# Replacements in a minibinder against an M15 family metallopeptidase

This site on the M15 family metallopeptidase of Pelagerythrobacter marinus is largely polar, with basic side chains, hydroxyls and exposed backbone around scattered hydrophobic residues. A binder has to make up for the water it displaces from those polar groups while covering the little nonpolar surface available.

Target sequence: MATPVAGFDADFDPLGWARQQGFTPTSGFRTQAHQDALRAQGLTKTRHSSHTRGDALDFAVPKGMTKAQAIAMVQRQYPGAKAIPSNGNSIHVTFPGWGKAPDVSGSRRRYGGR

Starting 65-residue minibinder: MTKKELKEFAKEFDKINGNDPKAIEAIIRIIKKYRISDDVWDKYPDADDIGQVFGAMAMEYEESQ

Structure prediction before any mutation:
């Protein structure tokens, strides 16, 4: 049986992989309350996001690397992932159907609109 | 936006730290300065939030140079 999390076994560790590349995690799982606050401020148009589904991680790109280079690295390592540019020096990565993204920002997710 | 404005926009946006408490204020300031309308959301349907919309706008400018 192929499950909705096929390819997301115990070895699936994009957070660990990203850290090894020099990326700095800035956002992961986002509560609905946090999403609602962002929407109230006009920072998102939707009640739900890939972050509230547990499908997304945001990373700050290390010095000397462009967002385009970082996106290409992610797409090569995780061909099923969708990586796009986000705030400042960061990228936003969705792993469709993952559902298990950890909360990586803690108190720092005050603006999770990466 | 003019080509000059888009260049300035991209430079300003590149400096925003998304986890900074002041990032929201900076984004609101950019929206007002460059008169960014809600129609931009339709151009970038993959974006979950405004930071991803702006990221896509900035990258399109960079790729057109």

Every structure and effect on binding described here was computed by a prediction model, and none was measured. Each mutant was built on, and compared with, the best design so far, called the working design.

Mutant 1. The model output for D14V, G18P and D49E together was greatly impaired binding. Binder Asp14, in helix 1, and loop residue Gly18 had only grazed the target, while loop residue Asp49 had rested against target Thr44 and hydrogen-bonded to the Arg114 backbone. The mutant could not be placed reliably, and no single replacement can be blamed. The starting sequence remained the working design.

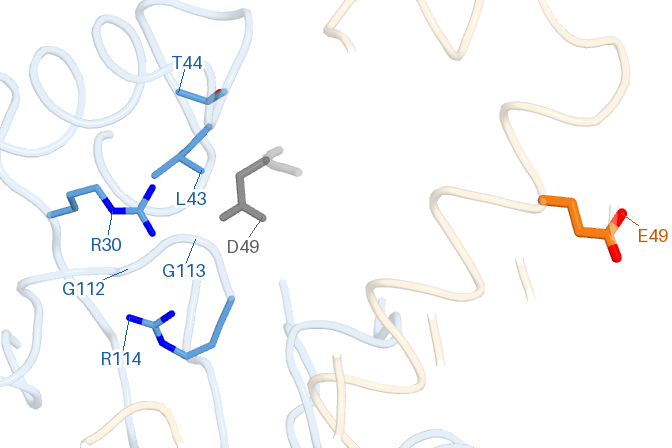
D49E laid onto the earlier pose near target Arg30, Thr44 and Arg114, with the old side chain gray, the new one orange and target residues blue. Only one of the repeated predictions is pictured each time, with dashes for its possible hydrogen bonds; a bond that most other predictions lack is treated as absent in the text.

Mutant 2. Given D14W, the binder was expected to fall short of the working design. Asp14 had sat at the fringe of the target's Gly88–Asn89 loop, and with tryptophan there the model found no dependable arrangement. The large indole may not fit beside that loop, and it was discarded.

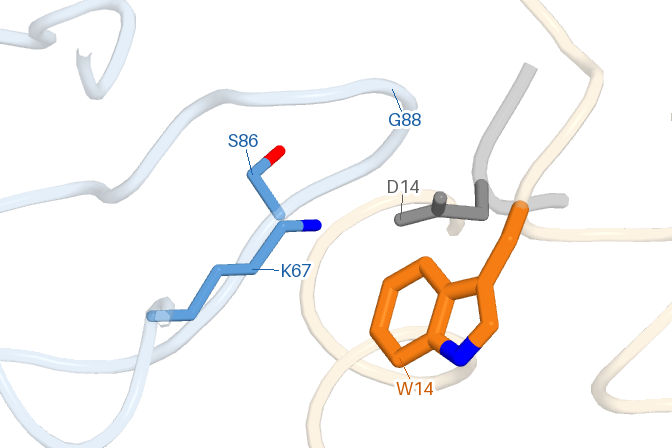
D14W with target Lys67, Ser86 and Gly88.

Mutant 3. P21V was predicted to weaken binding and was set aside. Binder Pro21, in helix 2, had no lasting contact with the target, so contacts do not explain why the mutant's placement became uncertain. Proline may help to shape the start of that helix.

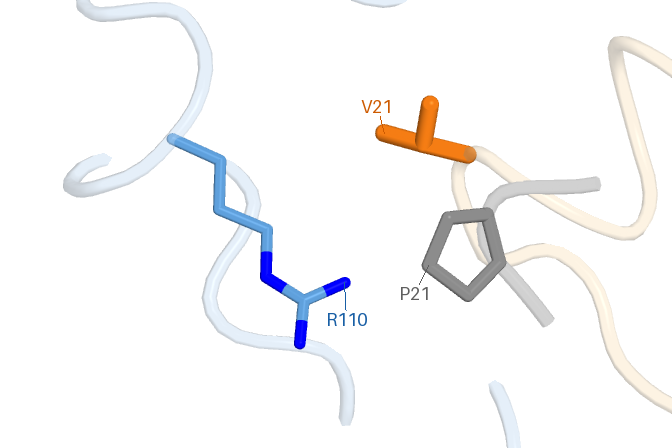
P21V with target Arg110.

Mutant 4. The computed outcome of Q52Y was a less stable complex. Binder Gln52, in helix 4, had lain against target Ile84, Ser86 and His92 and hydrogen-bonded to the histidine. The mutant had no trustworthy binding mode, perhaps because a rigid ring cannot follow glutamine's path across these strand residues. Gln52 stayed.

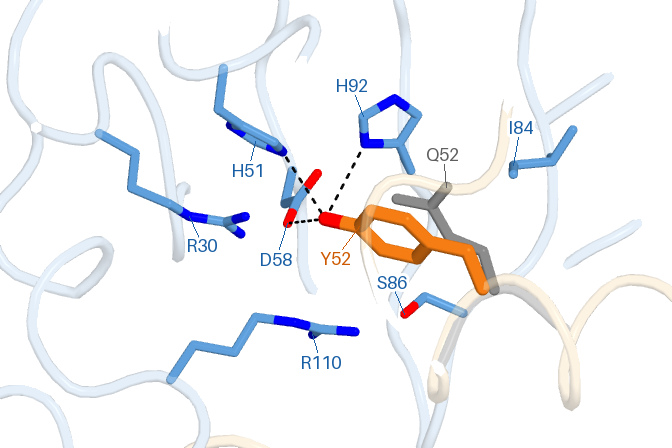
Q52Y with target Ile84, Ser86 and His92.

Mutant 5. When I16L was modelled, the complex was about as stable as before. This binder loop residue bonded to target Gly88 through the backbones of both, which leucine did equally well. Binder Asp48 gained a hydrogen bond to target Ser49 without evident benefit, and the working design was unchanged.

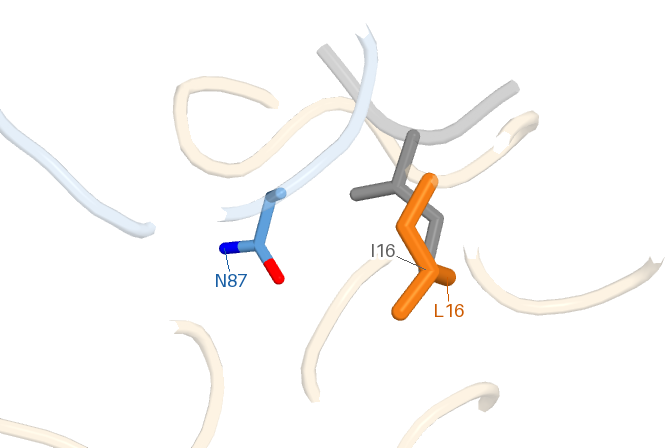
I16L with target Asn87.

Mutant 6. The Q52D mutant showed no real gain or loss in predicted binding and was not adopted. Aspartate still touched target Ile84 and His92, exchanged the His92 hydrogen bond for one to Ser86, and formed a salt bridge with Arg110. Nearby binder aspartates gained packing, while binder Ile27 lost target Tyr111. A short polar residue apparently offered an even trade.

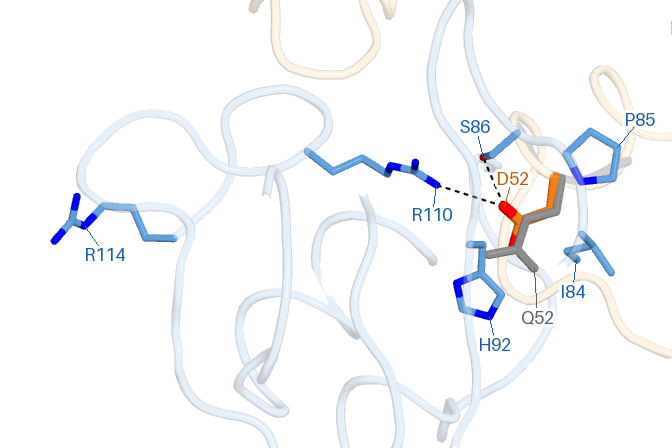
Q52D with target Ile84, Ser86, His92 and Arg110.

Mutant 7. For D14F, the model reported impaired binding, so Asp14 was retained. As with tryptophan, the light contact with target Gly88 and Asn89 gave way to an unresolved complex, reinforcing the suspicion that aromatic bulk does not suit this position.

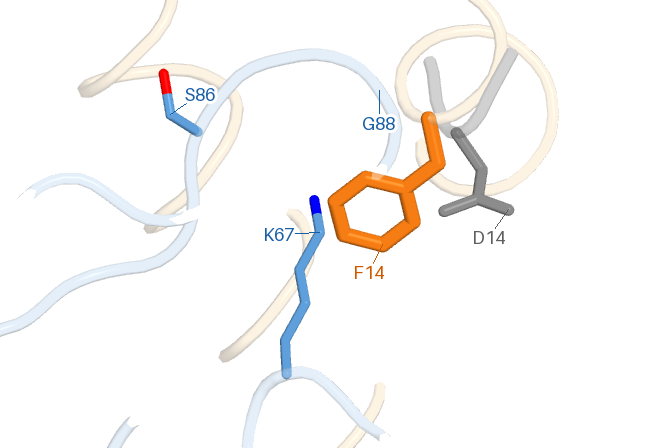
D14F with target Lys67, Ser86 and Gly88.

Mutant 8. With D20F, expected binding fell below that of the working design, which was kept. Binder loop residue Asp20 had only brushed target Tyr111, and the mutant could not be positioned with confidence. So faint a contact explains little, although an aspartate just before a helix often caps it, which phenylalanine cannot do.

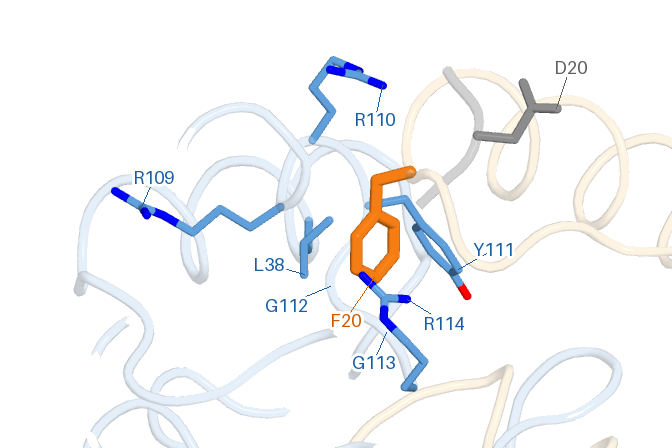
D20F laid onto the earlier pose near target Arg109, Arg110 and Tyr111.

Mutant 9. The predicted effect of Q52I was weaker binding, and it was rejected. Isoleucine might suit target Ile84, but cannot hydrogen-bond to His92 or Ser86, and no reliable complex emerged. Alongside the tyrosine and aspartate results, this suggested that binder position 52 needs a slim polar side chain.

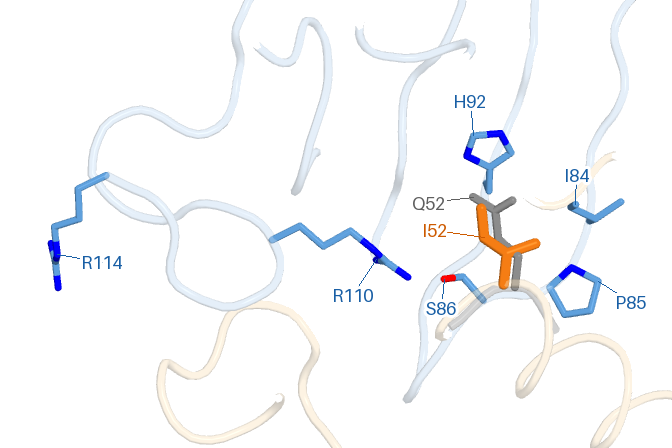
Q52I with target Ile84, Ser86 and His92.

Mutant 10. D49R destabilized the computed complex and was not kept. Binder Asp49 had touched target Thr44 and bonded to the Arg114 backbone, whereas the mutant's position was uncertain. Arginine is longer and reverses the charge near basic target residues, and either change could be responsible.

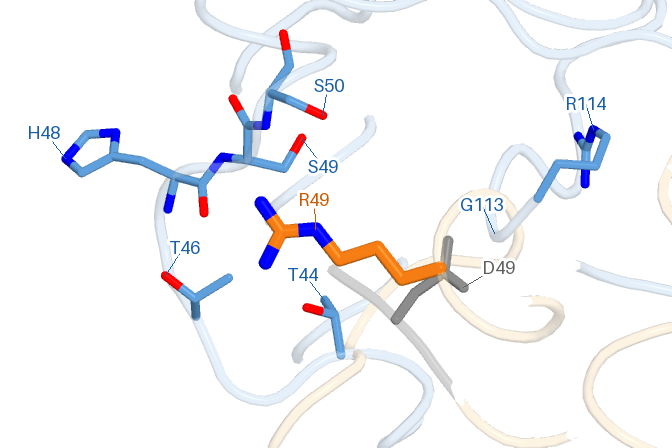
D49R laid onto the earlier pose near target Thr44 and Arg114.

Mutant 11. Modelling D14T left binding essentially unaffected. Threonine skimmed target Gly88 and Asn89 just as aspartate had, suggesting that a small polar residue sufficed here without a charge. The working design stayed the same.

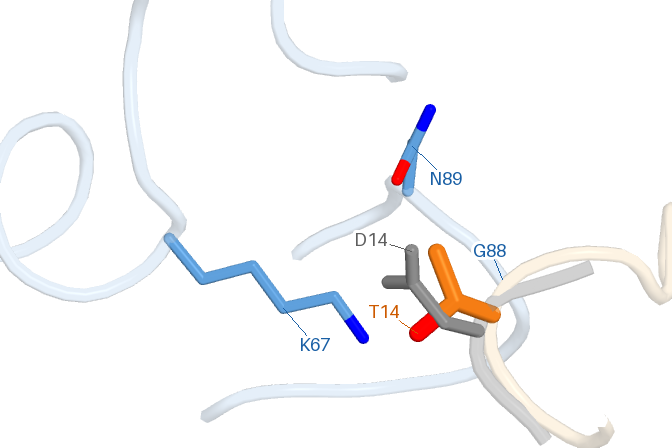
D14T with target Lys67, Gly88 and Asn89.

Mutant 12. The G18W mutant was predicted to bind about as well as the working design and did not displace it. Where glycine had hardly reached the target, tryptophan lay against Asn87, Gly88 and Tyr111, with a backbone hydrogen bond to Tyr111. However, binder Phe13 lost target Ser86 and binder Ala23 lost Tyr111, which may have cancelled the gain.

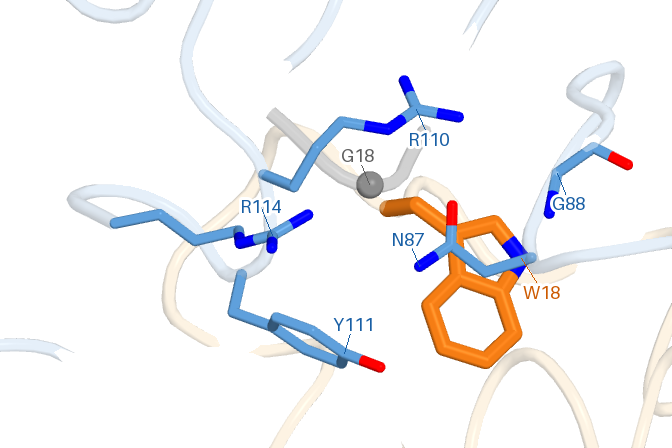
G18W with target Asn87, Gly88 and Tyr111.

Mutant 13. The model output for I16L, G18P and I27N together was improved binding, and this became the working design. The binder shifted on the target. Leu16 lacked the earlier backbone bond to target Gly88, Pro18 settled against target Thr26 and Ser90, and Asn27 in helix 2 hydrogen-bonded to target Asn87 where isoleucine had leaned on Tyr111.

Binder Ala23 and Ile24 also left Tyr111, while binder Asp49 gained a salt bridge to target Arg30 and binder Gly51 a backbone bond to Asn87. The new polar pairings plausibly outweighed the lost packing, but no one replacement can be credited. G18P had also been in mutant 1, so its company evidently mattered.

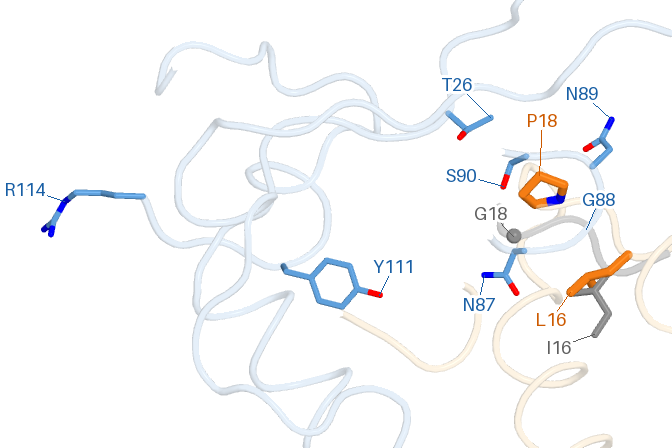
G18P and I16L with target Thr26, Asn87, Gly88 and Ser90.

Mutant 14. Given N27M, the binder was expected to bind less well than the new working design. Methionine only grazed target Leu43 and Asn87, and the hydrogen bond to Asn87 was gone. This arrangement seemed to favor an amide partner over a hydrophobic chain, and binder Asn27 was kept.

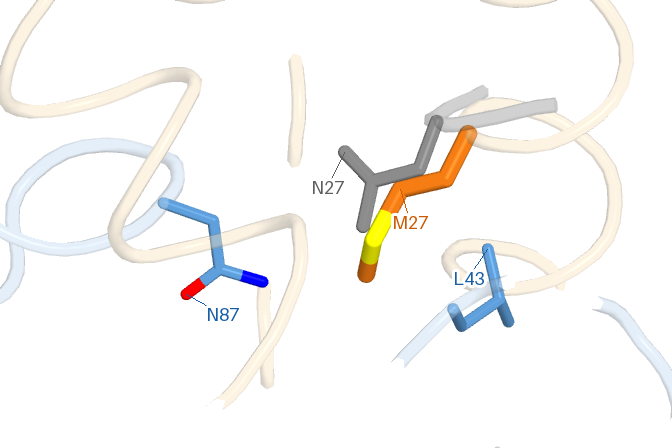
N27M with target Leu43 and Asn87.

Mutant 15. D46S weakened predicted binding and was dropped. Binder loop residue Asp46 had lain along target Lys82 and formed a salt bridge with it, whereas the shorter, neutral serine held no persistent contact. Binder Pro18 also lost target Ser90. The missing charge pair was the likeliest cause.

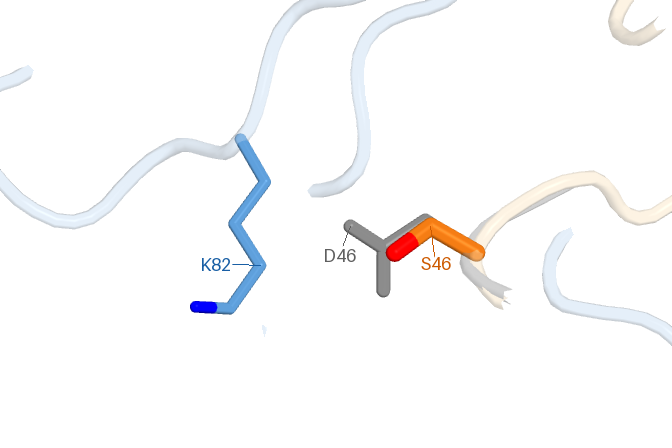
D46S with target Lys82.

Mutant 16. The computed outcome of N19A was a much more stable complex, and it joined the working design. Binder loop residue Asn19 had bonded to the target's Thr26 backbone at the start, but by now only skirted Thr24, Pro25 and Thr26. Alanine merely brushed Thr26, and the gains lay elsewhere. Binder Asp14 formed a salt bridge with target Lys67, Leu16 a backbone bond with target Asn89, and Pro18 a contact with target Asn87. Trimming an unpaired amide may have let the loop seat better.

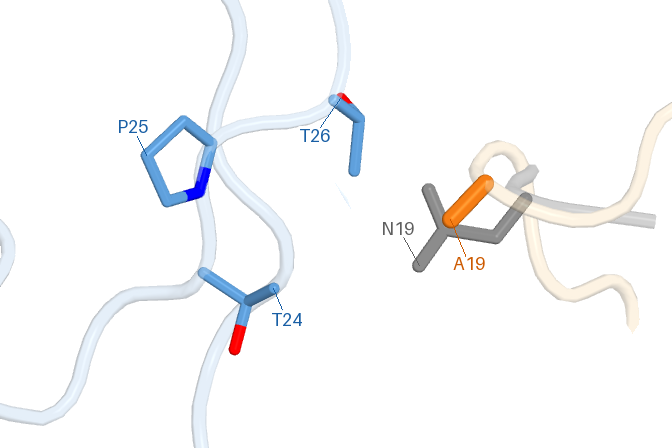
N19A with target Thr24, Pro25 and Thr26.

Mutant 17. When L16E, P18G and A19E were modelled together, the complex was strongly destabilized, and none was carried forward. Binder Glu19 gained a hydrogen bond to target Ser27 and a salt bridge to Arg30, and Gly18 bonded through its backbone to target Asn87. However, proline's packing against Thr26 and Asn87 disappeared, as did position 16's backbone bond to Asn89. Binder Asp14 lost target Lys67, and Phe13 moved from target Gly88 to Ser86. A looser, more acidic loop may have seated poorly, though the replacements cannot be separated.

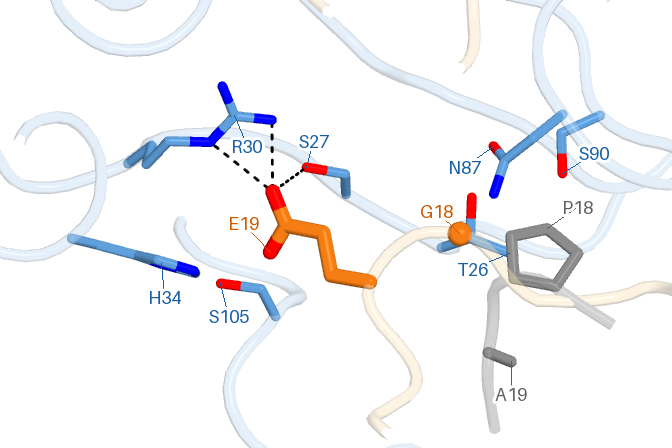
P18G and A19E with target Thr26, Ser27, Arg30 and Asn87.

Mutant 18. D14N was predicted to bind better and became the working design. Asparagine gave up the salt bridge to target Lys67 and only lightly touched Lys67, Gly88 and Asn89. Binder Asp48 also lost its contact with target Ser49 and its hydrogen bond to Ser50. The contacts do not explain the gain, although a neutral amide may be cheaper to shield from water than a carboxylate.

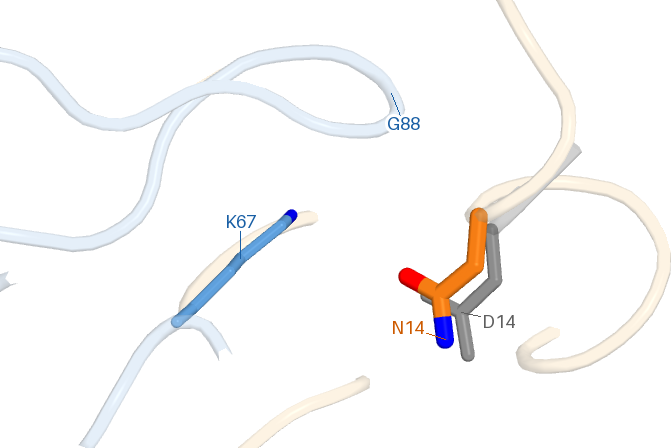
D14N with target Lys67 and Gly88.

Mutant 18 was the best design overall, carrying D14N, I16L, G18P, N19A and I27N. Its interface was modelled with confidence, and its predicted binding was far better than at the start.

Final sequence: MTKKELKEFAKEFNKLNPADPKAIEANIRIIKKYRISDDVWDKYPDADDIGQVFGAMAMEYEESQ

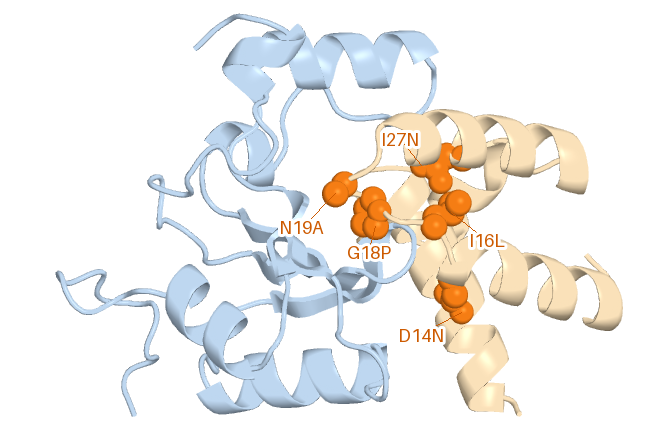
The final complex, with the target pale blue, the binder pale orange and side chains that differ from the start as orange spheres.

The predictions favor a binder that engages the target's Asn87–Asn89 stretch through an amide at position 27, backbone bonds from Leu16 and Gly51, and packing from Phe13 and Pro18. Small side chains suit the neighboring positions, with alanine at 19 and a neutral polar residue at 14. Position 52 calls for a slim hydrogen-bonding residue against target Ile84, Ser86 and His92.

Binder aspartates 38, 46 and 49 meet target Lys45, Lys82 and Arg30, respectively. Nonpolar contact comes from binder Ile24, Trp41 and Ile50 around target Leu43, and from Met59 against target Ala68, Ile71 and Pro85, although neither these residues nor Asp38 were varied.

The predictions argue against aromatics at binder positions 14, 20 and 52, isoleucine at 52, valine at 21, methionine at 27, and removing the acid at 46 or reversing it at 49. They also caution against judging a replacement by its new salt bridges alone, since these accompanied better, unchanged and much worse computed binding.